Edits to a minibinder against a Nonomuraea DUF4232 protein

The target was a DUF4232 domain-containing protein from an unclassified Nonomuraea, possibly a single domain of it: MRRFTTATLVAGLLLAGGAAPALAGESAPVRRCSAAQLQVRLGTIDAGAGNRNAPLVFTNSSRTACTLYGHPGLIMIDKQGDTLRTRVRRTAGPKHRVTVKPGGSARTTLHWTVVETGAETACPSPARLLVIPPDERSYLNVPFDAGQVCDGGRLDVTPLA

The starting design was a helical minibinder of 63 residues: QKKIKLTKEQEEFAEEAAKDFKEKQGDNKEYMYAFFMRMIEKAGLDDATPEQKKEMFKKFKGI

Computed backbone of the complex, before any changes:
């Protein structure tokens, strides 16, 4: 014994489809990348004539797009885990707000010299680099087998792109 | 915003950290937090309470 419920179908007509409104999607603003959203690696060090150049690559390992703008902060660490004198010099260049999709990357180029300057008799010799994303307070920690970083620990850094 | 009592060790650490920061970073105030937290980690003081770390950071910034 089963009940049959008679469903009354009201034949509702029809509006001819208007064009769907073009939705400019109203999305939440894309937020700045936090350190927790990022992984950082040092790319291949290109060496010549006492100069060193390497990319510092920021990958968004989160599931949410985020932005990077400007230059990272950098603090060198020695083999004993102690902080080293570090002079970050921001190189000139256009700054762009970079939207980094999940799995995407942005980078800066580091430059330093391994040659003592002036009256310098010793240079910082880092083993690691603390990397502070722009406008963040937290750091990421990466290997940094740079040899020595002369001119008082100067690291030249380009805008993130 | 309660006053937090620091131990003598914690006060001395904040003072020494401030001297070290000035020597290594000069007046670059935007690095102060990361530098200080690294020094806390290296010294084995990362077991200090969040409130104690905040108070130590205030003393560190007083340079």
């Amino acid at each position: 014994m089963r009940r049959f419920t008679t469903a009354t179908l009201v034949a509702g007509l029809l509006l001819a489809g208007g064009a769907a409104p073009a939705l400019a999607g109203e999305s939440a603003p894309v937020r700045r990348c936090s350190a927790a959203q990022l992984q950082v690696r040092l790319g291949t060090i290109d060496a010549g004539a006492g100069n060193r150049n390497a990319p510092l690559v920021f990958t968004n390992s989160s599931r949410t797009a985020c932005t990077l703008y400007g230059h990272p902060g950098l603090i060198m660490i020695d083999k004993q885990g102690d902080t080293l004198r570090t002079r970050v010099r921001r190189t000139a260049g256009p700054k762009h707000r970079v939207t980094v999709k999940p799995g995407g990357s942005a980078r800066t180029t580091l430059h330093w010299t391994v040659v003592e300057t002036g009256a310098e008799t010793a240079c910082p010799s880092p083993a690691r680099l603390l990397v502070i994303p722009p406008d963040e307070r937290s750091y990421l920690n990466v290997p940094f087998d740079a040899g020595q970083v002369c001119d008082g620990g100067r690291l030249d850094v380009t805008p993130l792109a | 915003q309660k006053k937090i009592k620091l131990t003598k060790e914690q006060e001395e650490f904040a003072e020494e950290a401030a001297k070290d920061f000035k020597e290594k970073q000069g007046d670059n105030k935007e690095y102060m937090y990361a530098f200080f937290m690294r020094m806390i980690e290296k010294a084995g003081l990362d077991d200090a309470t969040p409130e104690q770390k905040k108070e130590m950071f205030k003393k560190f910034k007083g340079i």

The site combined strand residues, notably the target's Gly73, Leu74, Ile75, Ile77, Val88, Leu130 and Ile132, with loops around Gln80 to Thr86 and Pro133 to Tyr139. The binder laid its second helix across this surface, while its first helix met the loop around the target's Thr83. Below, every residue numbered above 63 belongs to the target, and the rest belong to the binder. Nothing was tested at the bench, and all structures and effects on binding are computed. Each mutant was made from the best design so far, the incumbent, and compared with it.

The first mutant combined isoleucine 4 to valine, arginine 38 to histidine and glutamate 41 to lysine. Relative to the starting design, it was predicted to favor complex formation. His38 kept the arginine's packing on the target's Ile77 and Leu130 and its hydrogen bond to the Gly81 backbone, though not its contact with Tyr139. Lys41 gave up a hydrogen bond to Tyr139, and position 4 stayed off the interface. Elsewhere, Gln25 gained a hydrogen bond to the Leu84 backbone and Ala34 reached Tyr139, while Lys24 let go of Arg85 and Thr86. A compact ring may suit the hydrophobic patch better than a long charged chain, but no edit was isolated. All three were carried forward.

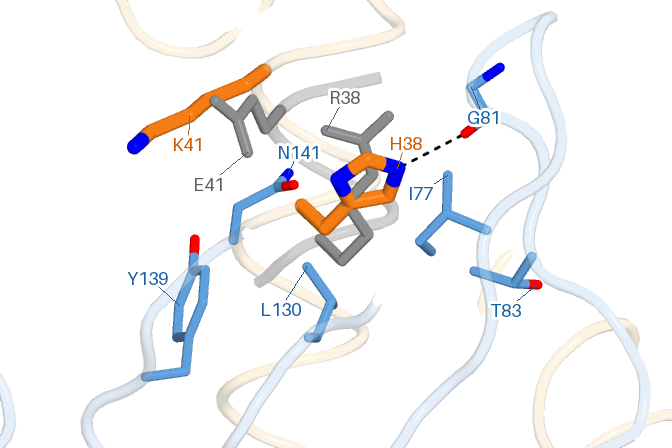
Arginine 38 to histidine and glutamate 41 to lysine near the target's Ile77, Gly81, Leu130 and Tyr139, with old side chains gray, new ones orange and target residues blue. In every panel, a dashed line is a polar contact in that particular model; a bond that most other predictions lack is treated as absent in the text.

Next came glutamine 25 to aspartate, phenylalanine 35 to alanine and lysine 41 to methionine. According to the prediction, these made the binder far worse at holding the target, and no reliable pose emerged. Phe35 had covered the target's Ile75 and Thr83, which a methyl group could hardly do, and aspartate lacks the amide with which Gln25 probably bonded to Leu84. Either loss could have contributed.

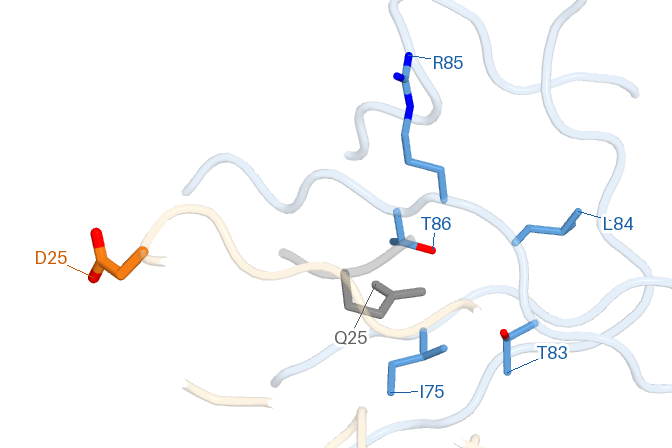
Glutamine 25 to aspartate, overlaid on the earlier pose, near the target's Thr83, Leu84 and Arg85.

For tyrosine 31 to methionine, histidine 38 to glycine and phenylalanine 57 to valine, the computed verdict was greatly reduced binding. The complex could not be placed with confidence. Tyr31 had spanned the target's Gly73, Ile75, Val88 and Ile132 and hydrogen-bonded to the Leu74 backbone. Methionine has no hydroxyl, and glycine at 38 would both uncover Ile77 and Leu130 and tend to loosen the helix.

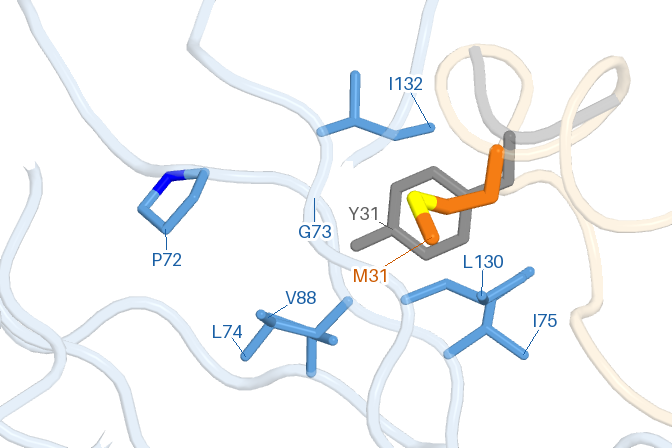
Tyrosine 31 to methionine among the target's Gly73, Leu74, Ile75, Val88 and Ile132.

Against the incumbent, glutamine 25 to lysine with tyrosine 31 to leucine was predicted to disfavor complex formation strongly. Lys25 preserved the hydrogen bond to the target's Leu84. Leu31, however, reached only Gly73 and Ile75, losing Val88, Ile132 and the bond to Leu74, which made the missing tyrosine the likelier cause.

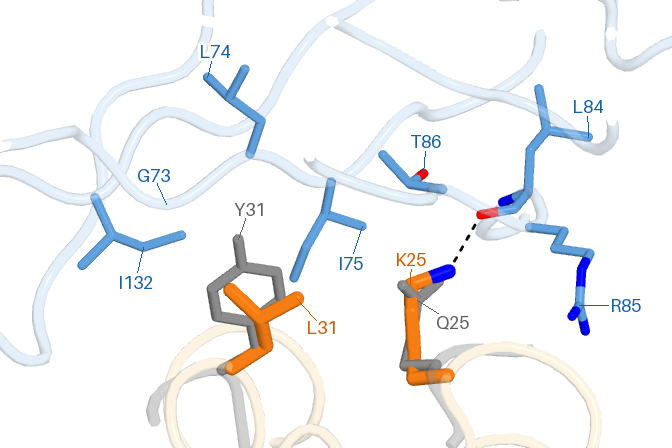
Tyrosine 31 to leucine and glutamine 25 to lysine beside the target's Gly73, Ile75, Leu84 and Ile132.

Lysine 24 to histidine, glutamine 25 to lysine and tyrosine 31 to methionine left the modelled binder much worse at holding on. His24 and Lys25 only grazed the target's loop, and their hydrogen bonds to Thr83 and Leu84 were gone. Met31 lay on Gly73, Leu74 and Ile75 without the tyrosine's hydrogen bond or reach. Both helices seemed to have lost purchase, although His38 picked up Tyr139.

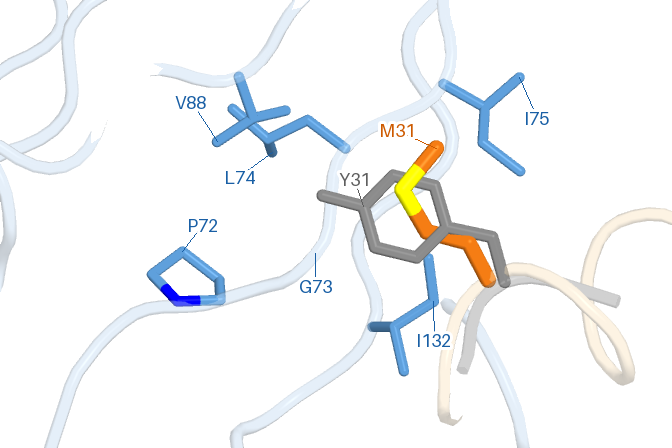
Tyrosine 31 to methionine against the target's Gly73, Leu74 and Ile75.

The verdict on alanine 34 to serine with phenylalanine 57 to aspartate was a large predicted drop in binding. Ser34 stayed on the target's Ile132 and traded packing on Tyr139 for a hydrogen bond to the Arg137 backbone. Phe57 had only brushed Arg137, and Asp57 made no lasting contact. The contacts hardly explained so large a drop. A hydroxyl may have been costly in that nonpolar spot, or the aspartate may have disturbed the binder's own fold.

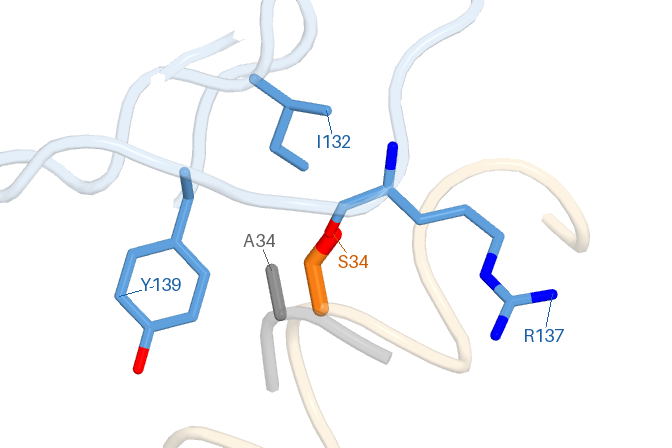
Alanine 34 to serine beside the target's Ile132, Arg137 and Tyr139.

Glutamine 25 to phenylalanine, tyrosine 33 to leucine and histidine 38 to alanine together seemed, in the model, to disfavor the complex heavily. Phe25 exchanged the Leu84 hydrogen bond for packing on the target's Ile75, and Leu33 still rested on Arg137. Ala38 touched Tyr139 but abandoned Ile77, Leu130 and the Gly81 backbone. That was the most evident loss, and new packing of Met39 on Thr83 did not rescue the mutant.

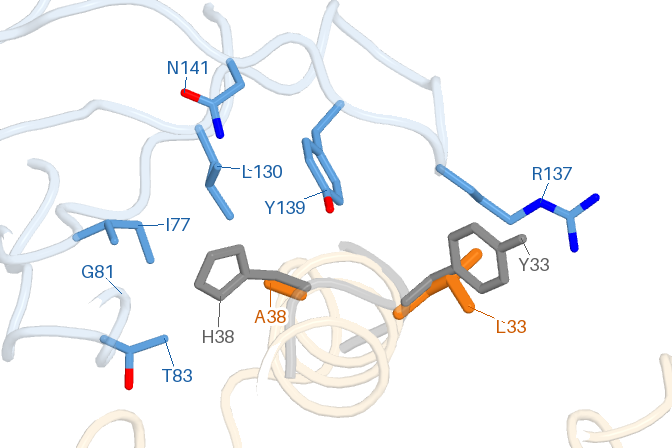
Histidine 38 to alanine and tyrosine 33 to leucine near the target's Ile77, Leu130, Arg137 and Tyr139.

With glutamine 25 to glutamate and lysine 41 to tyrosine, the binder was predicted to hold the target far less well. Glu25 lost the hydrogen bond to the target's Leu84 and merely skimmed that region, Tyr41 found no stable partner, and Lys42 stopped packing on Asp82. A carboxylate cannot donate to a backbone carbonyl and is costly to bury beside Ile75, which may account for part of the decline.

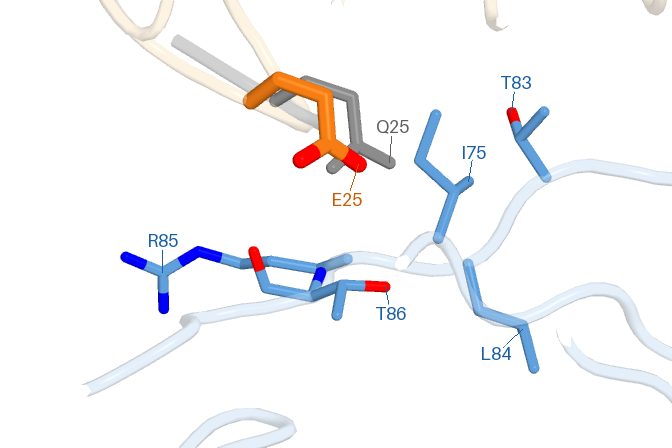
Glutamine 25 to glutamate near the target's Ile75, Leu84 and Thr86.

For alanine 34 to tyrosine with methionine 37 to valine, the modelled verdict was sharply reduced binding. Tyr34 actually touched more, adding the target's Arg137 and a hydrogen bond to the Glu136 backbone, and Val37 kept the contact with Tyr139. Lys24, though, no longer packed on Thr83. Perhaps the large ring propped the binder out of its seat, or the branched valine strained the helix.

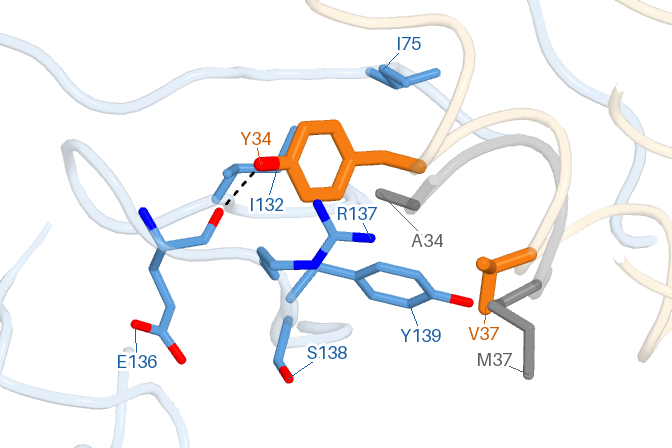
Alanine 34 to tyrosine and methionine 37 to valine by the target's Ile132, Glu136, Arg137 and Tyr139.

Relative to the incumbent, methionine 37 to tyrosine with lysine 42 to leucine was computed to work strongly against complex formation. Tyr37 scarcely met the target's Tyr139, on which the flexible methionine had packed. Leu42 still lay against Gly81 and Asp82 but could not form the salt bridge, so an acidic group was left beside a hydrocarbon. Both changes plausibly contributed.

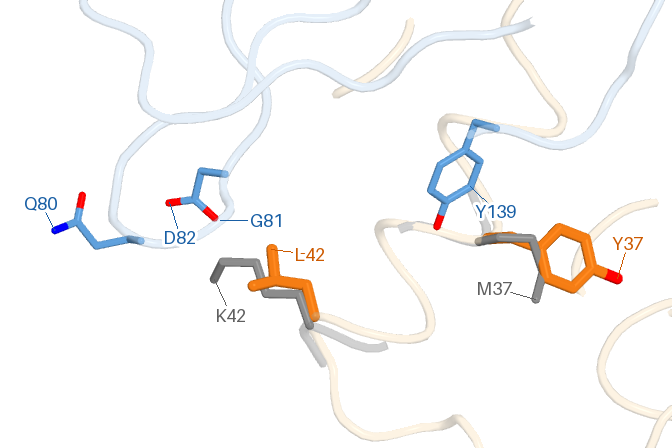
Lysine 42 to leucine and methionine 37 to tyrosine near the target's Gly81, Asp82 and Tyr139.

According to the prediction, glutamine 25 to arginine, glutamate 30 to lysine and histidine 38 to alanine made the binder much poorer at holding the target. No trustworthy pose was found. Glu30 had formed a salt bridge with the target's Arg90, so a lysine there would bring like charges together, while Ala38 again removed the ring that covered Ile77 and Leu130.

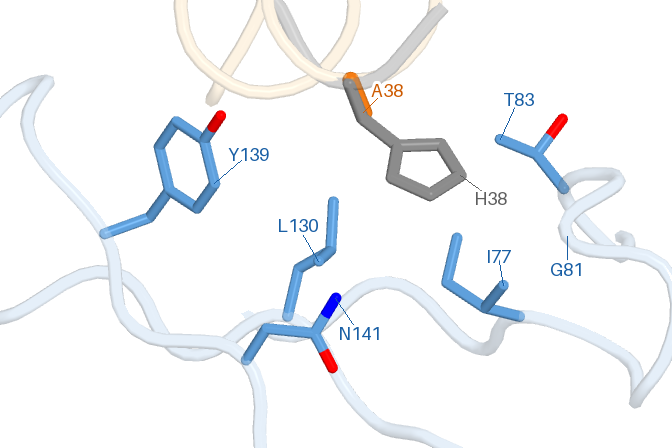
Histidine 38 to alanine, overlaid on the earlier pose, near the target's Ile77, Gly81 and Leu130.

The verdict on glutamine 25 to isoleucine with tyrosine 33 to histidine was improved predicted binding. Ile25 gave up the Leu84 hydrogen bond and packed on the target's Ile75 and Thr83. His33 stayed against Arg137 and added a hydrogen bond to its backbone, while Lys24 recovered Arg85 and the backbone pairing with Thr86. A branched hydrocarbon probably suited the surface by Ile75, although the two edits could not be separated. This mutant became the incumbent.

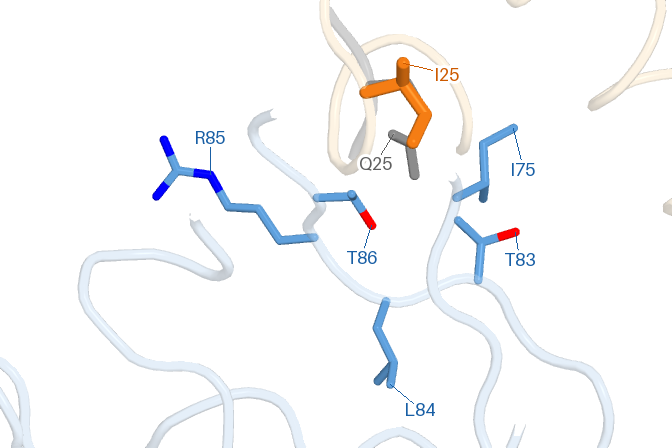
Glutamine 25 to isoleucine beside the target's Ile75, Thr83 and Leu84.

Aspartate 20 to asparagine seemed, by the computation, to leave complex formation essentially unaffected. Both side chains only grazed the target's Thr83, so the charge at this peripheral position apparently mattered little. Lys24 lost its hydrogen bond to the Thr83 backbone without an evident penalty. The incumbent kept Asp20.

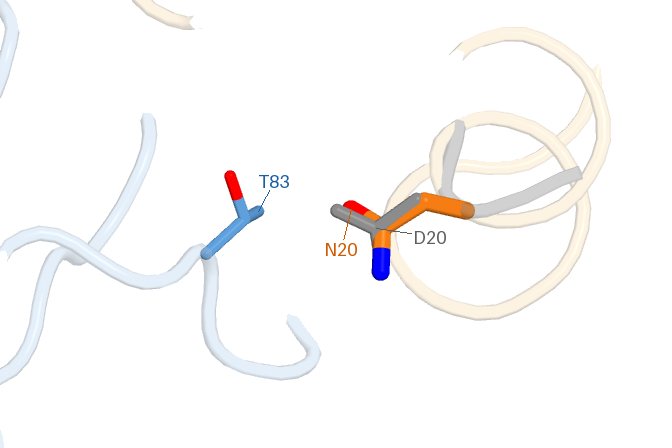
Aspartate 20 to asparagine next to the target's Thr83.

Isoleucine 25 to arginine, histidine 33 to proline and histidine 38 to leucine were predicted to make the binder far worse at holding the target. The model could not settle on a pose. Arginine would put a charge by the target's Ile75, and proline could distort the main binding helix. Leucine might cover the patch of Ile77, Leu130 and Tyr139 where His38 had sat, but its side chain could not bond to Gly81.

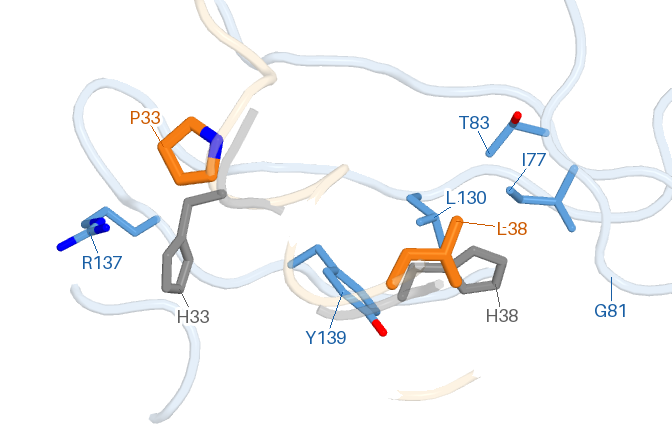
Histidine 38 to leucine and histidine 33 to proline, overlooking the target's Ile77, Gly81, Leu130 and Arg137.

On aspartate 20 to serine, lysine 24 to leucine and phenylalanine 57 to tyrosine, the computed verdict was reduced binding. Leu24 retained the packing along the target's Thr83, Leu84 and Arg85 and the backbone pairing with Thr86, but lost the hydrogen bond to the Thr83 backbone. Ser20 and Tyr57 offered little contact. Tyr31 also lost its hold on Leu74, suggesting a small shift across the interface.

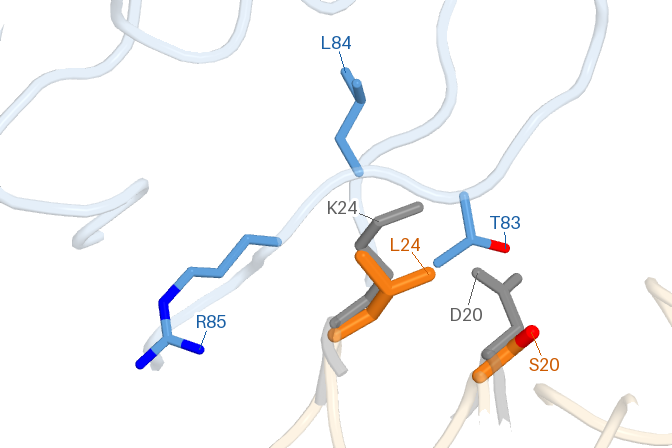
Lysine 24 to leucine and aspartate 20 to serine by the target's Thr83, Leu84 and Arg85.

Compared with the incumbent, tyrosine 31 to tryptophan with lysine 42 to arginine was predicted to disfavor the complex. Arg42 kept the salt bridge with the target's Asp82 and added a hydrogen bond to the Gly81 backbone. Trp31 still touched Gly73, Val88 and Ile132 but lost Ile75 and Leu74, hydrogen bond included. The tryptophan was the likelier culprit, since a larger ring did not reproduce the tyrosine's fit.

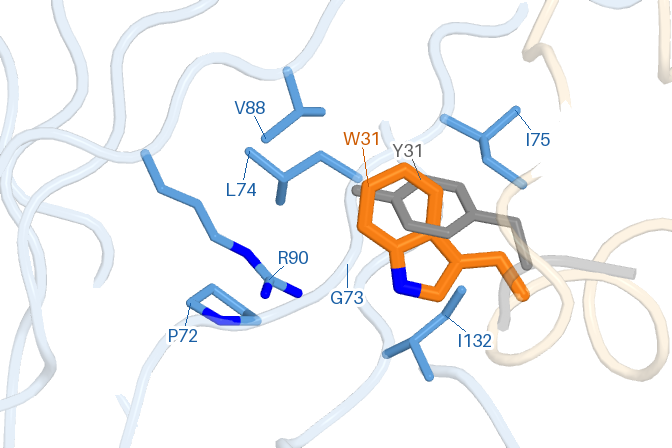
Tyrosine 31 to tryptophan among the target's Gly73, Leu74, Ile75, Val88 and Ile132.

According to the prediction, glutamate 30 to phenylalanine made the binder better at holding the target. The salt bridge with the target's Arg90 gave way to packing on Gly73, Ile132 and Asp135, while Tyr31 lost touch with Val88. Glycine leaves room for a flat ring, and burying that surface was probably worth more than an ion pair competing with water. Here the gain belonged to a single edit, which was carried forward.

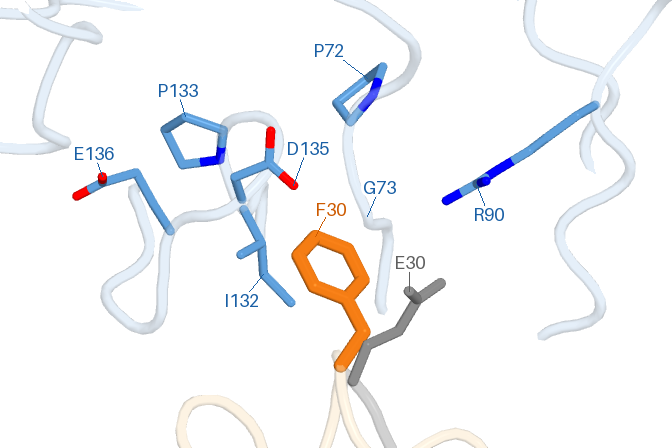
Glutamate 30 to phenylalanine near the target's Gly73, Arg90, Ile132 and Asp135.

For phenylalanine 35 to leucine with histidine 38 to threonine, the predicted verdict was severely reduced binding, with no dependable pose. Phe35 had rested on the target's Thr83, and His38 had linked the Gly81 backbone to the patch of Ile77, Leu130 and Tyr139. Two smaller side chains on neighboring helical turns probably left that stretch underfilled.

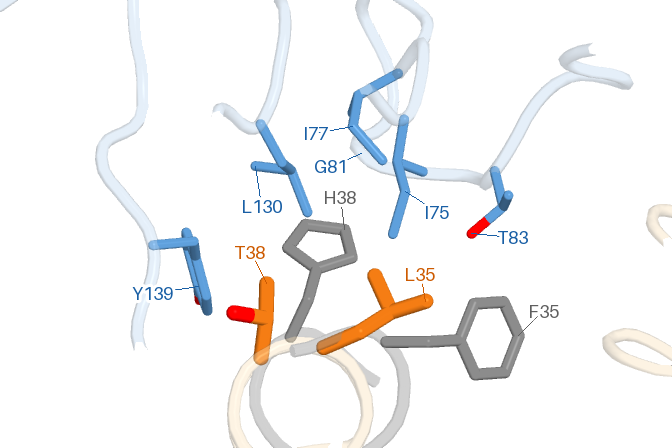
Histidine 38 to threonine and phenylalanine 35 to leucine, overlaid on the earlier pose, near the target's Ile77, Thr83 and Leu130.

Lysine 24 to leucine, on its own, was computed to disfavor complex formation strongly, and the pose became uncertain. Lysine can lay its aliphatic stem along the target's Thr83 to Arg85 and still end in a polar group, which leucine cannot. The same edit had done less harm in an earlier mutant with other changes, and Lys24 had once lost its Thr83 bond harmlessly, so that bond alone did not explain the size of the drop.

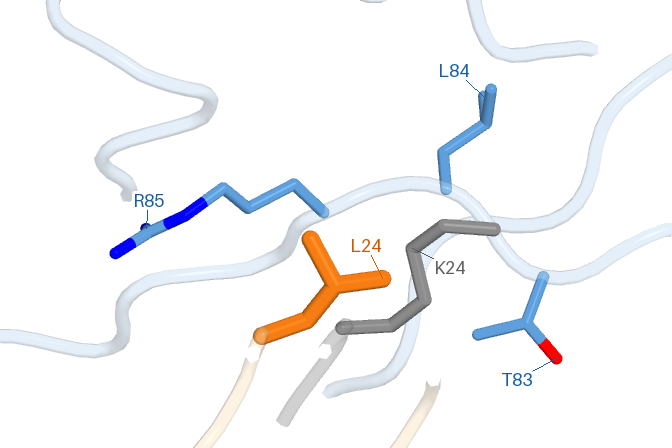
Lysine 24 to leucine, overlaid on the earlier pose, along the target's Thr83, Leu84 and Arg85.

The best design overall carried Val4, Ile25, Phe30, His33, His38 and Lys41. It had a confidently modelled interface and was predicted to bind far better than the starting design: QKKVKLTKEQEEFAEEAAKDFKEKIGDNKFYMHAFFMHMIKKAGLDDATPEQKKEMFKKFKGI

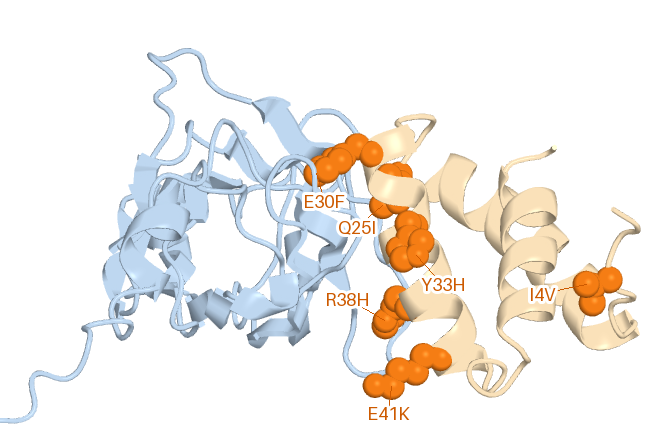
The whole final complex, with the target pale blue, the binder pale orange and side chains that differ from the start as orange spheres.

For this target, the predictions favored nonpolar cover over the strands, with hydrogen bonds to exposed backbone around it. At the center, they favored phenylalanine at binder position 30 over Gly73 and Ile132, tyrosine at 31 to pack on Ile75 and bond to Leu74, and histidine at 38 to cover Ile77 and Leu130 and bond to Gly81. A small alanine at 34 suited Ile132 and Tyr139, with methionine at 37 nearby and phenylalanine at 35 on Thr83. Around the edge, they favored lysine at 24 along the Thr83 loop, isoleucine at 25 by Ile75, histidine at 33 on Arg137 and a positive charge at 42 facing Asp82.

The predictions argued against leucine at 24, charge at 25, replacing Tyr31, bulk or polarity at 34, shrinking 35 or 38, and losing the charge at 42. Only the preferences at 24 and 30 rested on single edits, and the others were inferred from mutants with several changes.